A binder for this site must accommodate an acidic loop, the exposed backbone and aromatic side chains of nearby strands, and a patch of mixed charge. Covering polar groups displaces water, a cost that hydrogen bonds and salt bridges can offset. The target is a helix-turn-helix-domain containing protein from Erysiphe, possibly a single domain of it.

Target sequence: MPSLYEISIPVFTKKLKSLSKIMEKGAAHEAVSNDQLVNTRLIADMENFTFQIQKVTDAARFVAERLGKITPIEYENNEKTYEELQERVKKTIEILESVKESDFGSEEDDLSFTVKGYFLKHTGKSFILEWITPNFYFHLVTAYALLRKEGVNIGKRDFLF

Starting minibinder, 85 residues: SSLEERVAEKRREYRRLARFVESLARQLAYAKYDAKKMARSGDFSEQEVQDEANAVKRMREYYKSMVAEFKEVKKELAELEALAA

Predicted complex (target, then binder):
Amino acid sequence: MPSLYEISIPVFTKKLKSLSKIMEKGAAHEAVSNDQLVNTRLIADMENFTFQIQKVTDAARFVAERLGKITPIEYENNEKTYEELQERVKKTIEILESVKESDFGSEEDDLSFTVKGYFLKHTGKSFILEWITPNFYFHLVTAYALLRKEGVNIGKRDFLF
Amino acid sequence: SSLEERVAEKRREYRRLARFVESLARQLAYAKYDAKKMARSGDFSEQEVQDEANAVKRMREYYKSMVAEFKEVKKELAELEALAA
């Protein structure tokens, strides 16, 4: 049975590297400015591309901090440019690559947390399977979809590989 | 044989719960830190800050209850070990 480490850290790392490459294609796309990309949203009441990058990187970093036990690194969430978002993704990749499997928590550990006035009870297992992995992919796919909506020449292969 | 099995099972329960309480203490420390940072940031309404503080209080009560459960398991293990001695 794969460990919590095996189904999270190297997987999220690979996907963030794919995201970084997708974002490079976004920056190279002449028909859409970087300013348009950072502000685009699927619909008026959904958060924009900037938020999606902030949240997908937060999800990955949260795993590294809470299960990988690295020293917390605070992001200020004040990115204004596409280039700053790319730097956030690359920094998050470095953080994930610093996680030692030998330090990683177990599926029986408590991984409860508070968010938006809620107290959510979790173990290491339920945190990974039920909360962080769905949350990570929600924001990753949304970021991909936003770039595609704006005409960036990316497809499912860019997402999977 | 049966008593030895009960001691072994209780020892496993004790160790599992000890790790769980230790991890919960660490998560509570994170929650307290994040709530204080939120309160000092100026980026959140007074209601949002209070709602988060209330969530941390509920988490602290959960922690207290799990510490109490751990203490009961520890006591039960000591009693079983004494019987097996």

All structures and binding effects here are computed, and none has been tested by experiment. Each mutant is compared with the parent, the best design so far. Edits always refer to the binder, which meets the target with helices 1 and 2.

## Mutant 1: L24G/Q27N

Is L24G/Q27N a gain or a loss for binding, in your view?

A predicted gain. In helix 1, L24 rests against target D110 and Q27 against target L111. Glycine nearly gives up the first contact, while the shorter N27 hydrogen-bonds to both the side chain and backbone of D110. Less bulk and better polar pairing may each suit this loop, but their effects are not separated. This becomes the parent.

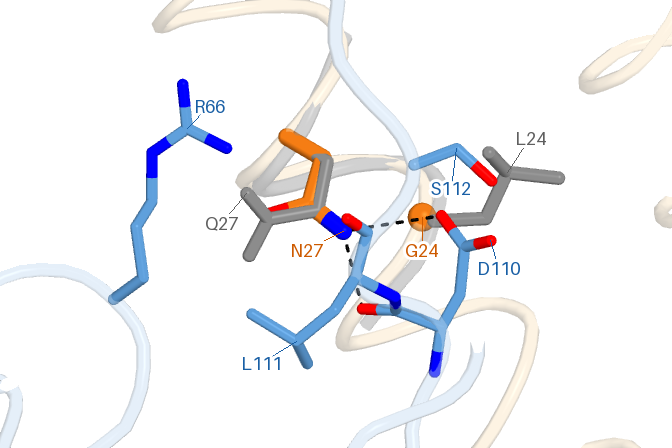
L24G/Q27N near target D110 and L111, with old side chains gray, new ones orange and target residues blue. The close-ups each come from a single predicted structure, whose polar contacts are dashed; a bond that most other predictions lack is treated as absent in the text.

## Mutant 2: N27M/Y62F

Can N27M/Y62F be regarded as beneficial for engaging the target?

No, it is predicted to be strongly detrimental. Methionine cannot reproduce the hydrogen bonds from N27 to target D110, and in helix 2, phenylalanine removes the hydroxyl from a ring lying against target F119 and K121. The mutant cannot be placed reliably on the target, so the cause remains uncertain. The parent stays.

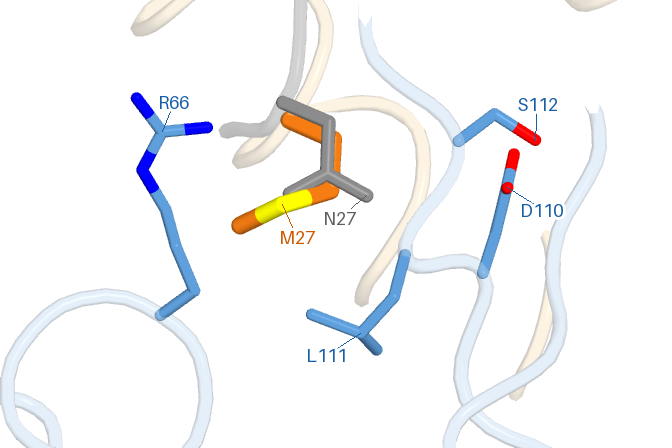
N27M with target R66, D110, L111 and S112.

## Mutant 3: F20R/N27M

Could F20R/N27M weaken the interaction?

Unlikely; it is expected to strengthen it. In helix 1, the nonpolar F20 ring lies against acidic target D109 and D110, whereas arginine forms a salt bridge with D110. M27 trades hydrogen bonds for packing against target R66 and L111, and binder Y62 gains a hydrogen bond to D110. Methionine may succeed this time because that acid finds other partners. Both edits are carried forward.

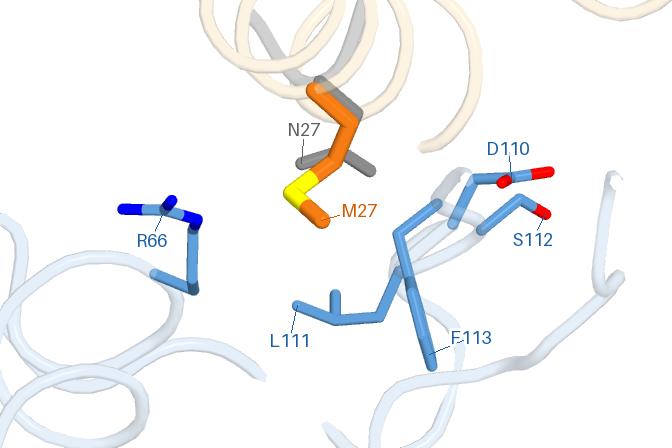
N27M among target R66, D110, L111 and F113.

## Mutant 4: R19Q/A31E

Would you call R19Q/A31E a gain or a loss?

Seemingly neither; the prediction is a wash. In helix 1, Q19 replaces a salt bridge to target D109 with hydrogen bonds to target S106 and D109. E31 reaches target F113 and hydrogen-bonds to T114, which alanine only grazes. These added contacts bring no clear benefit, and neither edit is kept.

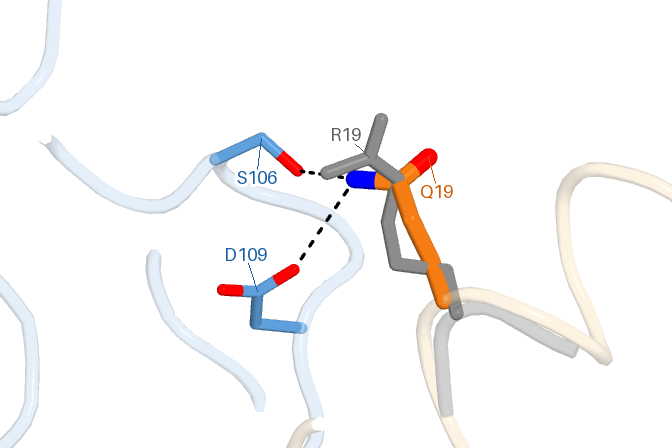
R19Q beside target S106 and D109.

## Mutant 5: M59Q/Y62L

Does M59Q/Y62L benefit engagement of the target?

No, it is modeled as detrimental. In helix 2, M59 lies across target F113, T114 and F119; glutamine keeps only F119, adding a hydrogen bond to the target S112 backbone. L62 also keeps F119 but loses target K121 and D110. Reduced nonpolar coverage of the strands plausibly contributes. The parent stays.

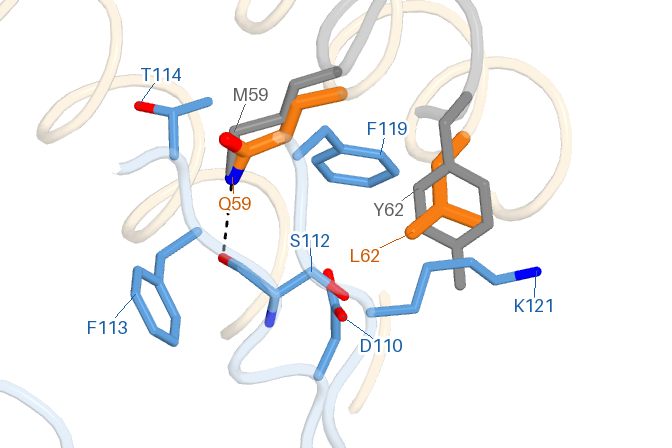
M59Q/Y62L with target S112, F113, T114, F119 and K121.

## Mutant 6: D51E/R58E

Could D51E/R58E weaken the interaction?

Unlikely; predicted binding stays similar. At position 51 in helix 2, either acid only brushes target G117. E58 loses arginine's hydrogen bond to the G117 backbone and instead leans on target F119. Tolerance of this reversal suggests that position 58 needs no positive charge. Neither edit is kept.

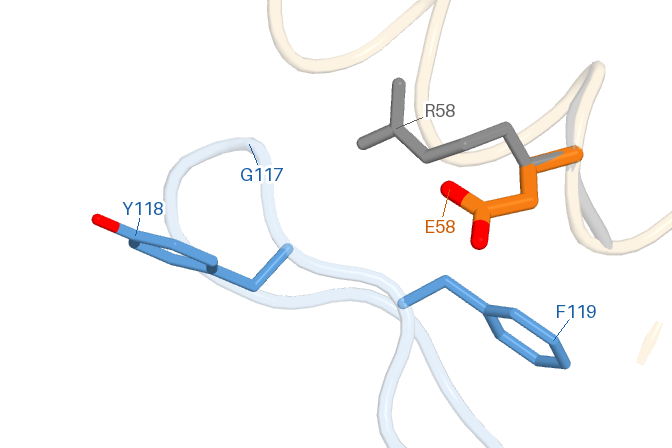
R58E near target G117, Y118 and F119.

## Mutant 7: R58Y/Y62W

Is R58Y/Y62W a gain or a loss, in your view?

Neither, by the prediction. Y58 exchanges the backbone bond at target G117 for contact with target F119. W62 preserves tyrosine's packing on target F119 and K121 and its hydrogen bond to target D110, as an aromatic ring with an NH donor can. The parent is unchanged.

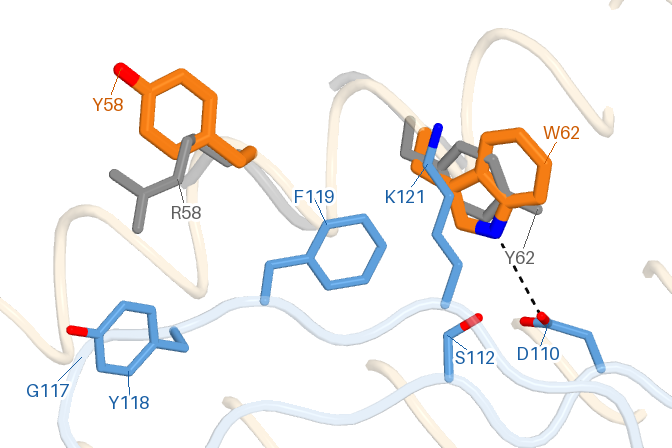
R58Y/Y62W with target D110, G117, F119 and K121.

## Mutant 8: R20K/E52T

Can R20K/E52T be regarded as beneficial?

No, its computed effect is inconsequential. K20 remains positive but loses the salt bridge to target D110. In helix 2, E52 hydrogen-bonds to target T114 and the backbone of K116 and G117; the shorter threonine retains only the K116 bond. The full polar network appears dispensable. Neither edit is kept.

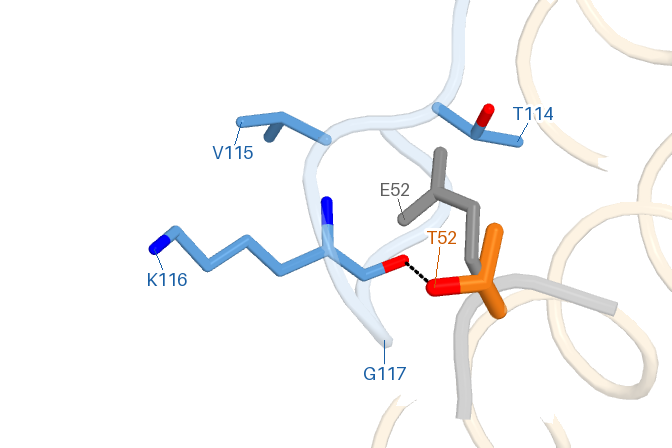
E52T beside target T114, K116 and G117.

## Mutant 9: Y30W/M59S

Might Y30W/M59S weaken the interaction?

Probably not; it is expected to stay similar. In helix 1, W30 keeps tyrosine's contacts with target R66 and P72 and adds E65. The small S59 loses target F113 and T114, while binder M27 picks up F113. New packing may offset what serine gives up. The parent stays.

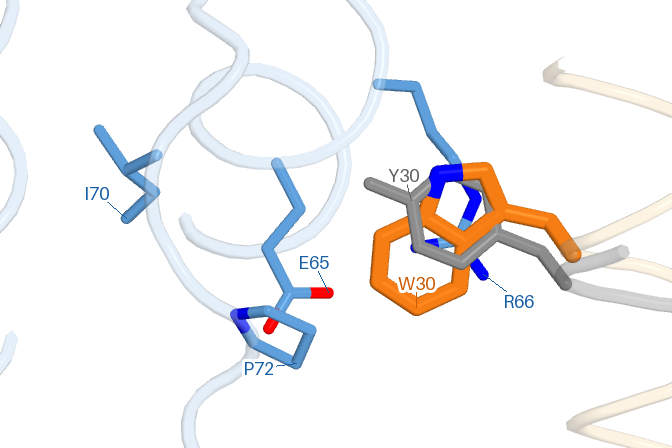
Y30W with target E65, R66 and P72.

## Mutant 10: G24L/M27F

Would you judge G24L/M27F a gain or a loss?

A large predicted loss. The restored leucine only skims target D110 and S112. F27 retains target R66 and L111 but also presses its ring against D110, while binder S23 loses contact with target D109. Helix 1 may be too bulky here to settle against the loop, though neither edit is tested alone. Both are discarded.

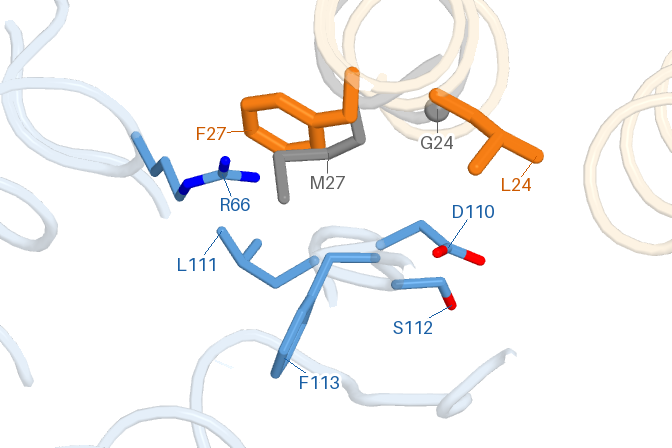
G24L/M27F near target R66, D110, L111 and S112.

## Mutant 11: R26K/A55S

Is R26K/A55S beneficial for engaging the target?

No, it is predicted to be detrimental. In helix 1, R26 rests against target K69 despite their like charges, and lysine largely withdraws. In helix 2, S55 keeps alanine's contacts with target T114, G117 and Y118. Lost packing or a poorly paired hydroxyl could be responsible; the contacts do not settle which. The parent stays.

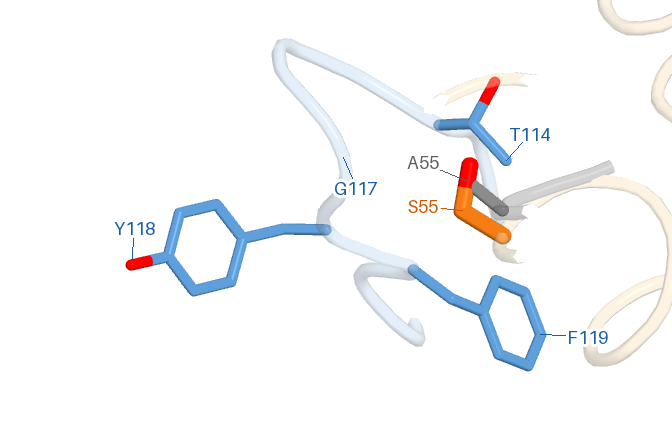
A55S among target T114, G117 and Y118.

## Mutant 12: E52W/Y62Q

Could E52W/Y62Q weaken the interaction?

Yes, it is expected to weaken it greatly. Tryptophan puts a bulky ring where E52 hydrogen-bonds to target T114, K116 and G117, and glutamine removes the ring covering target F119 and K121. Helix 2 may lose both footholds, but no trustworthy bound arrangement emerges to show this. Neither edit is kept.

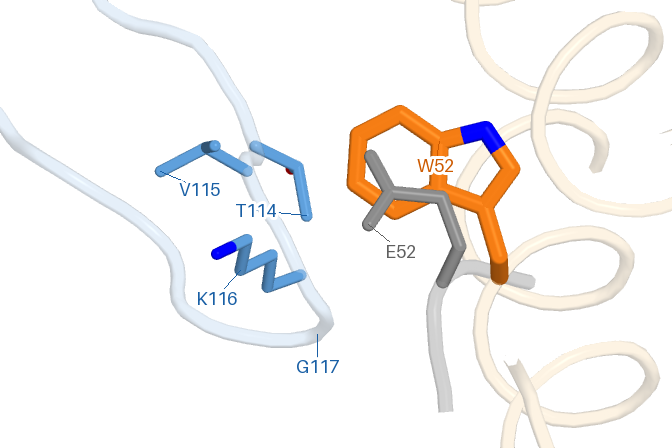
E52W with target T114, V115, K116 and G117.

## Mutant 13: R19Q/R20A

Is R19Q/R20A a gain or a loss, would you say?

Seemingly a wash, as modeled. The salt bridges to target D109 and D110 both disappear. Q19 hydrogen-bonds to target S106, and A20 scarcely reaches the loop. These bridges may be worth little more than the interactions with water that they replace. The parent is unchanged.

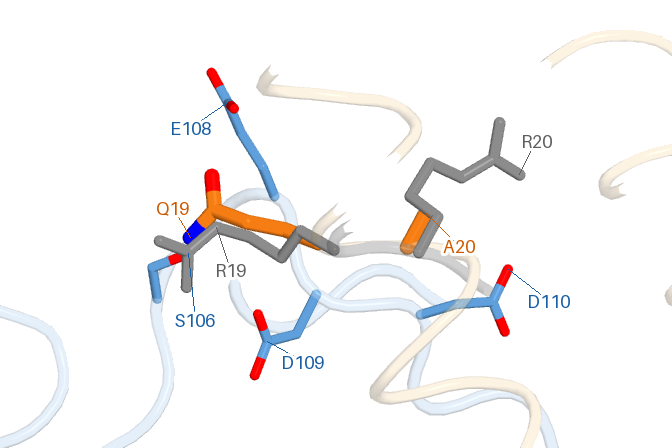
R19Q/R20A near target S106, E108, D109 and D110.

## Mutant 14: R16I/Y62F

Can R16I/Y62F be regarded as beneficial?

Yes, a benefit is predicted. In helix 1, I16 packs against target E108, which arginine hardly reaches. F62 keeps target F119 and K121 but gives up the hydrogen bond to target D110. Binder R20 and Y63 also lose polar bonds to D110, while binder M66 comes to rest against it. Improved packing may outweigh those losses. Y62F also appears in mutant 2, so its companions seem to matter. This becomes the parent.

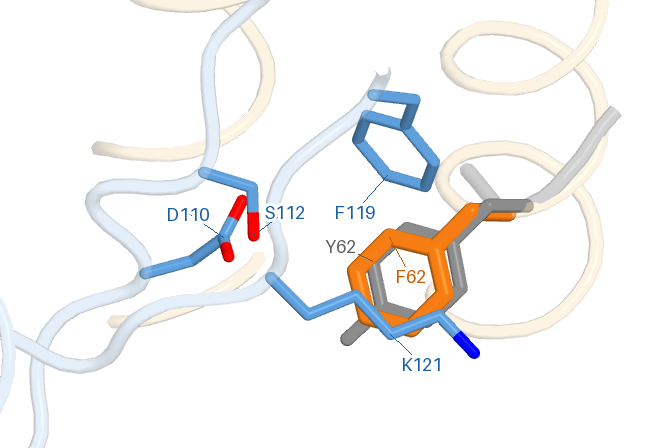
Y62F with target D110, S112, F119 and K121.

## Mutant 15: M27I/Y33Q

Might M27I/Y33Q weaken the interaction?

Yes, weaker binding is predicted. Branched I27 keeps target L111 but exchanges target R66 for D110 and S112. Farther along helix 1, Q33 loses tyrosine's hydrogen bond to target E74 and finds no lasting partner. Shorter reach at either position could explain the result. The parent stays.

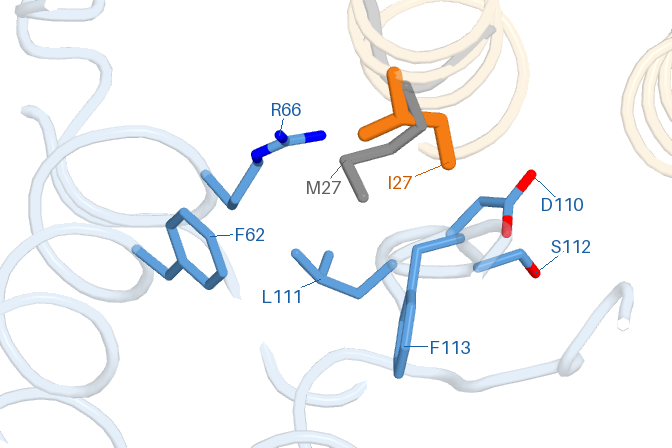
M27I among target R66, D110, L111 and S112.

## What this target wants

The best design is mutant 14, predicted to bind far better than the start, with a confidently modeled interface. Its net edits are R16I/F20R/L24G/Q27M/Y62F.

Final sequence: SSLEERVAEKRREYRILARRVESGARMLAYAKYDAKKMARSGDFSEQEVQDEANAVKRMREFYKSMVAEFKEVKKELAELEALAA

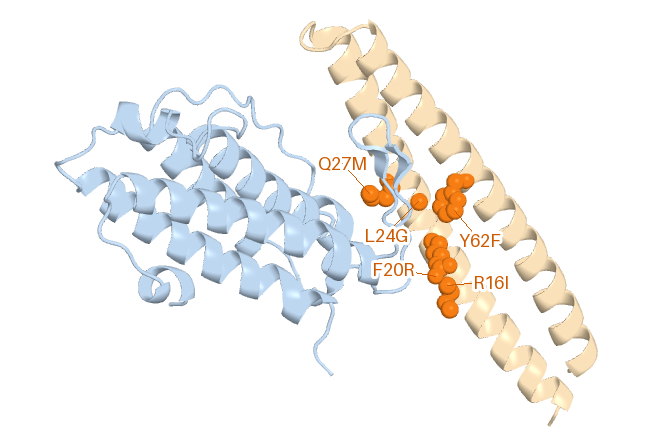
The final complex, with the target pale blue, the binder pale orange and side chains that differ from the start as orange spheres.

Along helix 1, the predictions favor a close fit to the acidic loop: nonpolar I16, tiny G24, and flexible M27 reaching target R66 and L111. Arginine suits binder positions 19 and 20, although their salt bridges appear optional. Binder S23 bonds to the loop backbone, an aromatic at 30 covers target P72, and binder Y33, D34 and K37 supply polar partners for target E74 and R66. S23, D34 and K37 are never varied, so their importance is inferred from contacts alone.

Along helix 2, the predictions favor a hydrogen-bonding side chain at 52, alanine at 55, methionine at 59 (with serine tolerated alongside W30), and an aromatic ring at 62 against target F119 and K121. Position 58 is permissive. They disfavor combined bulk at 24 and 27, the pairs that remove the ring at 62, and both R26K/A55S and M27I/Y33Q. Because the edits come in pairs, each preference may depend on the residues around it.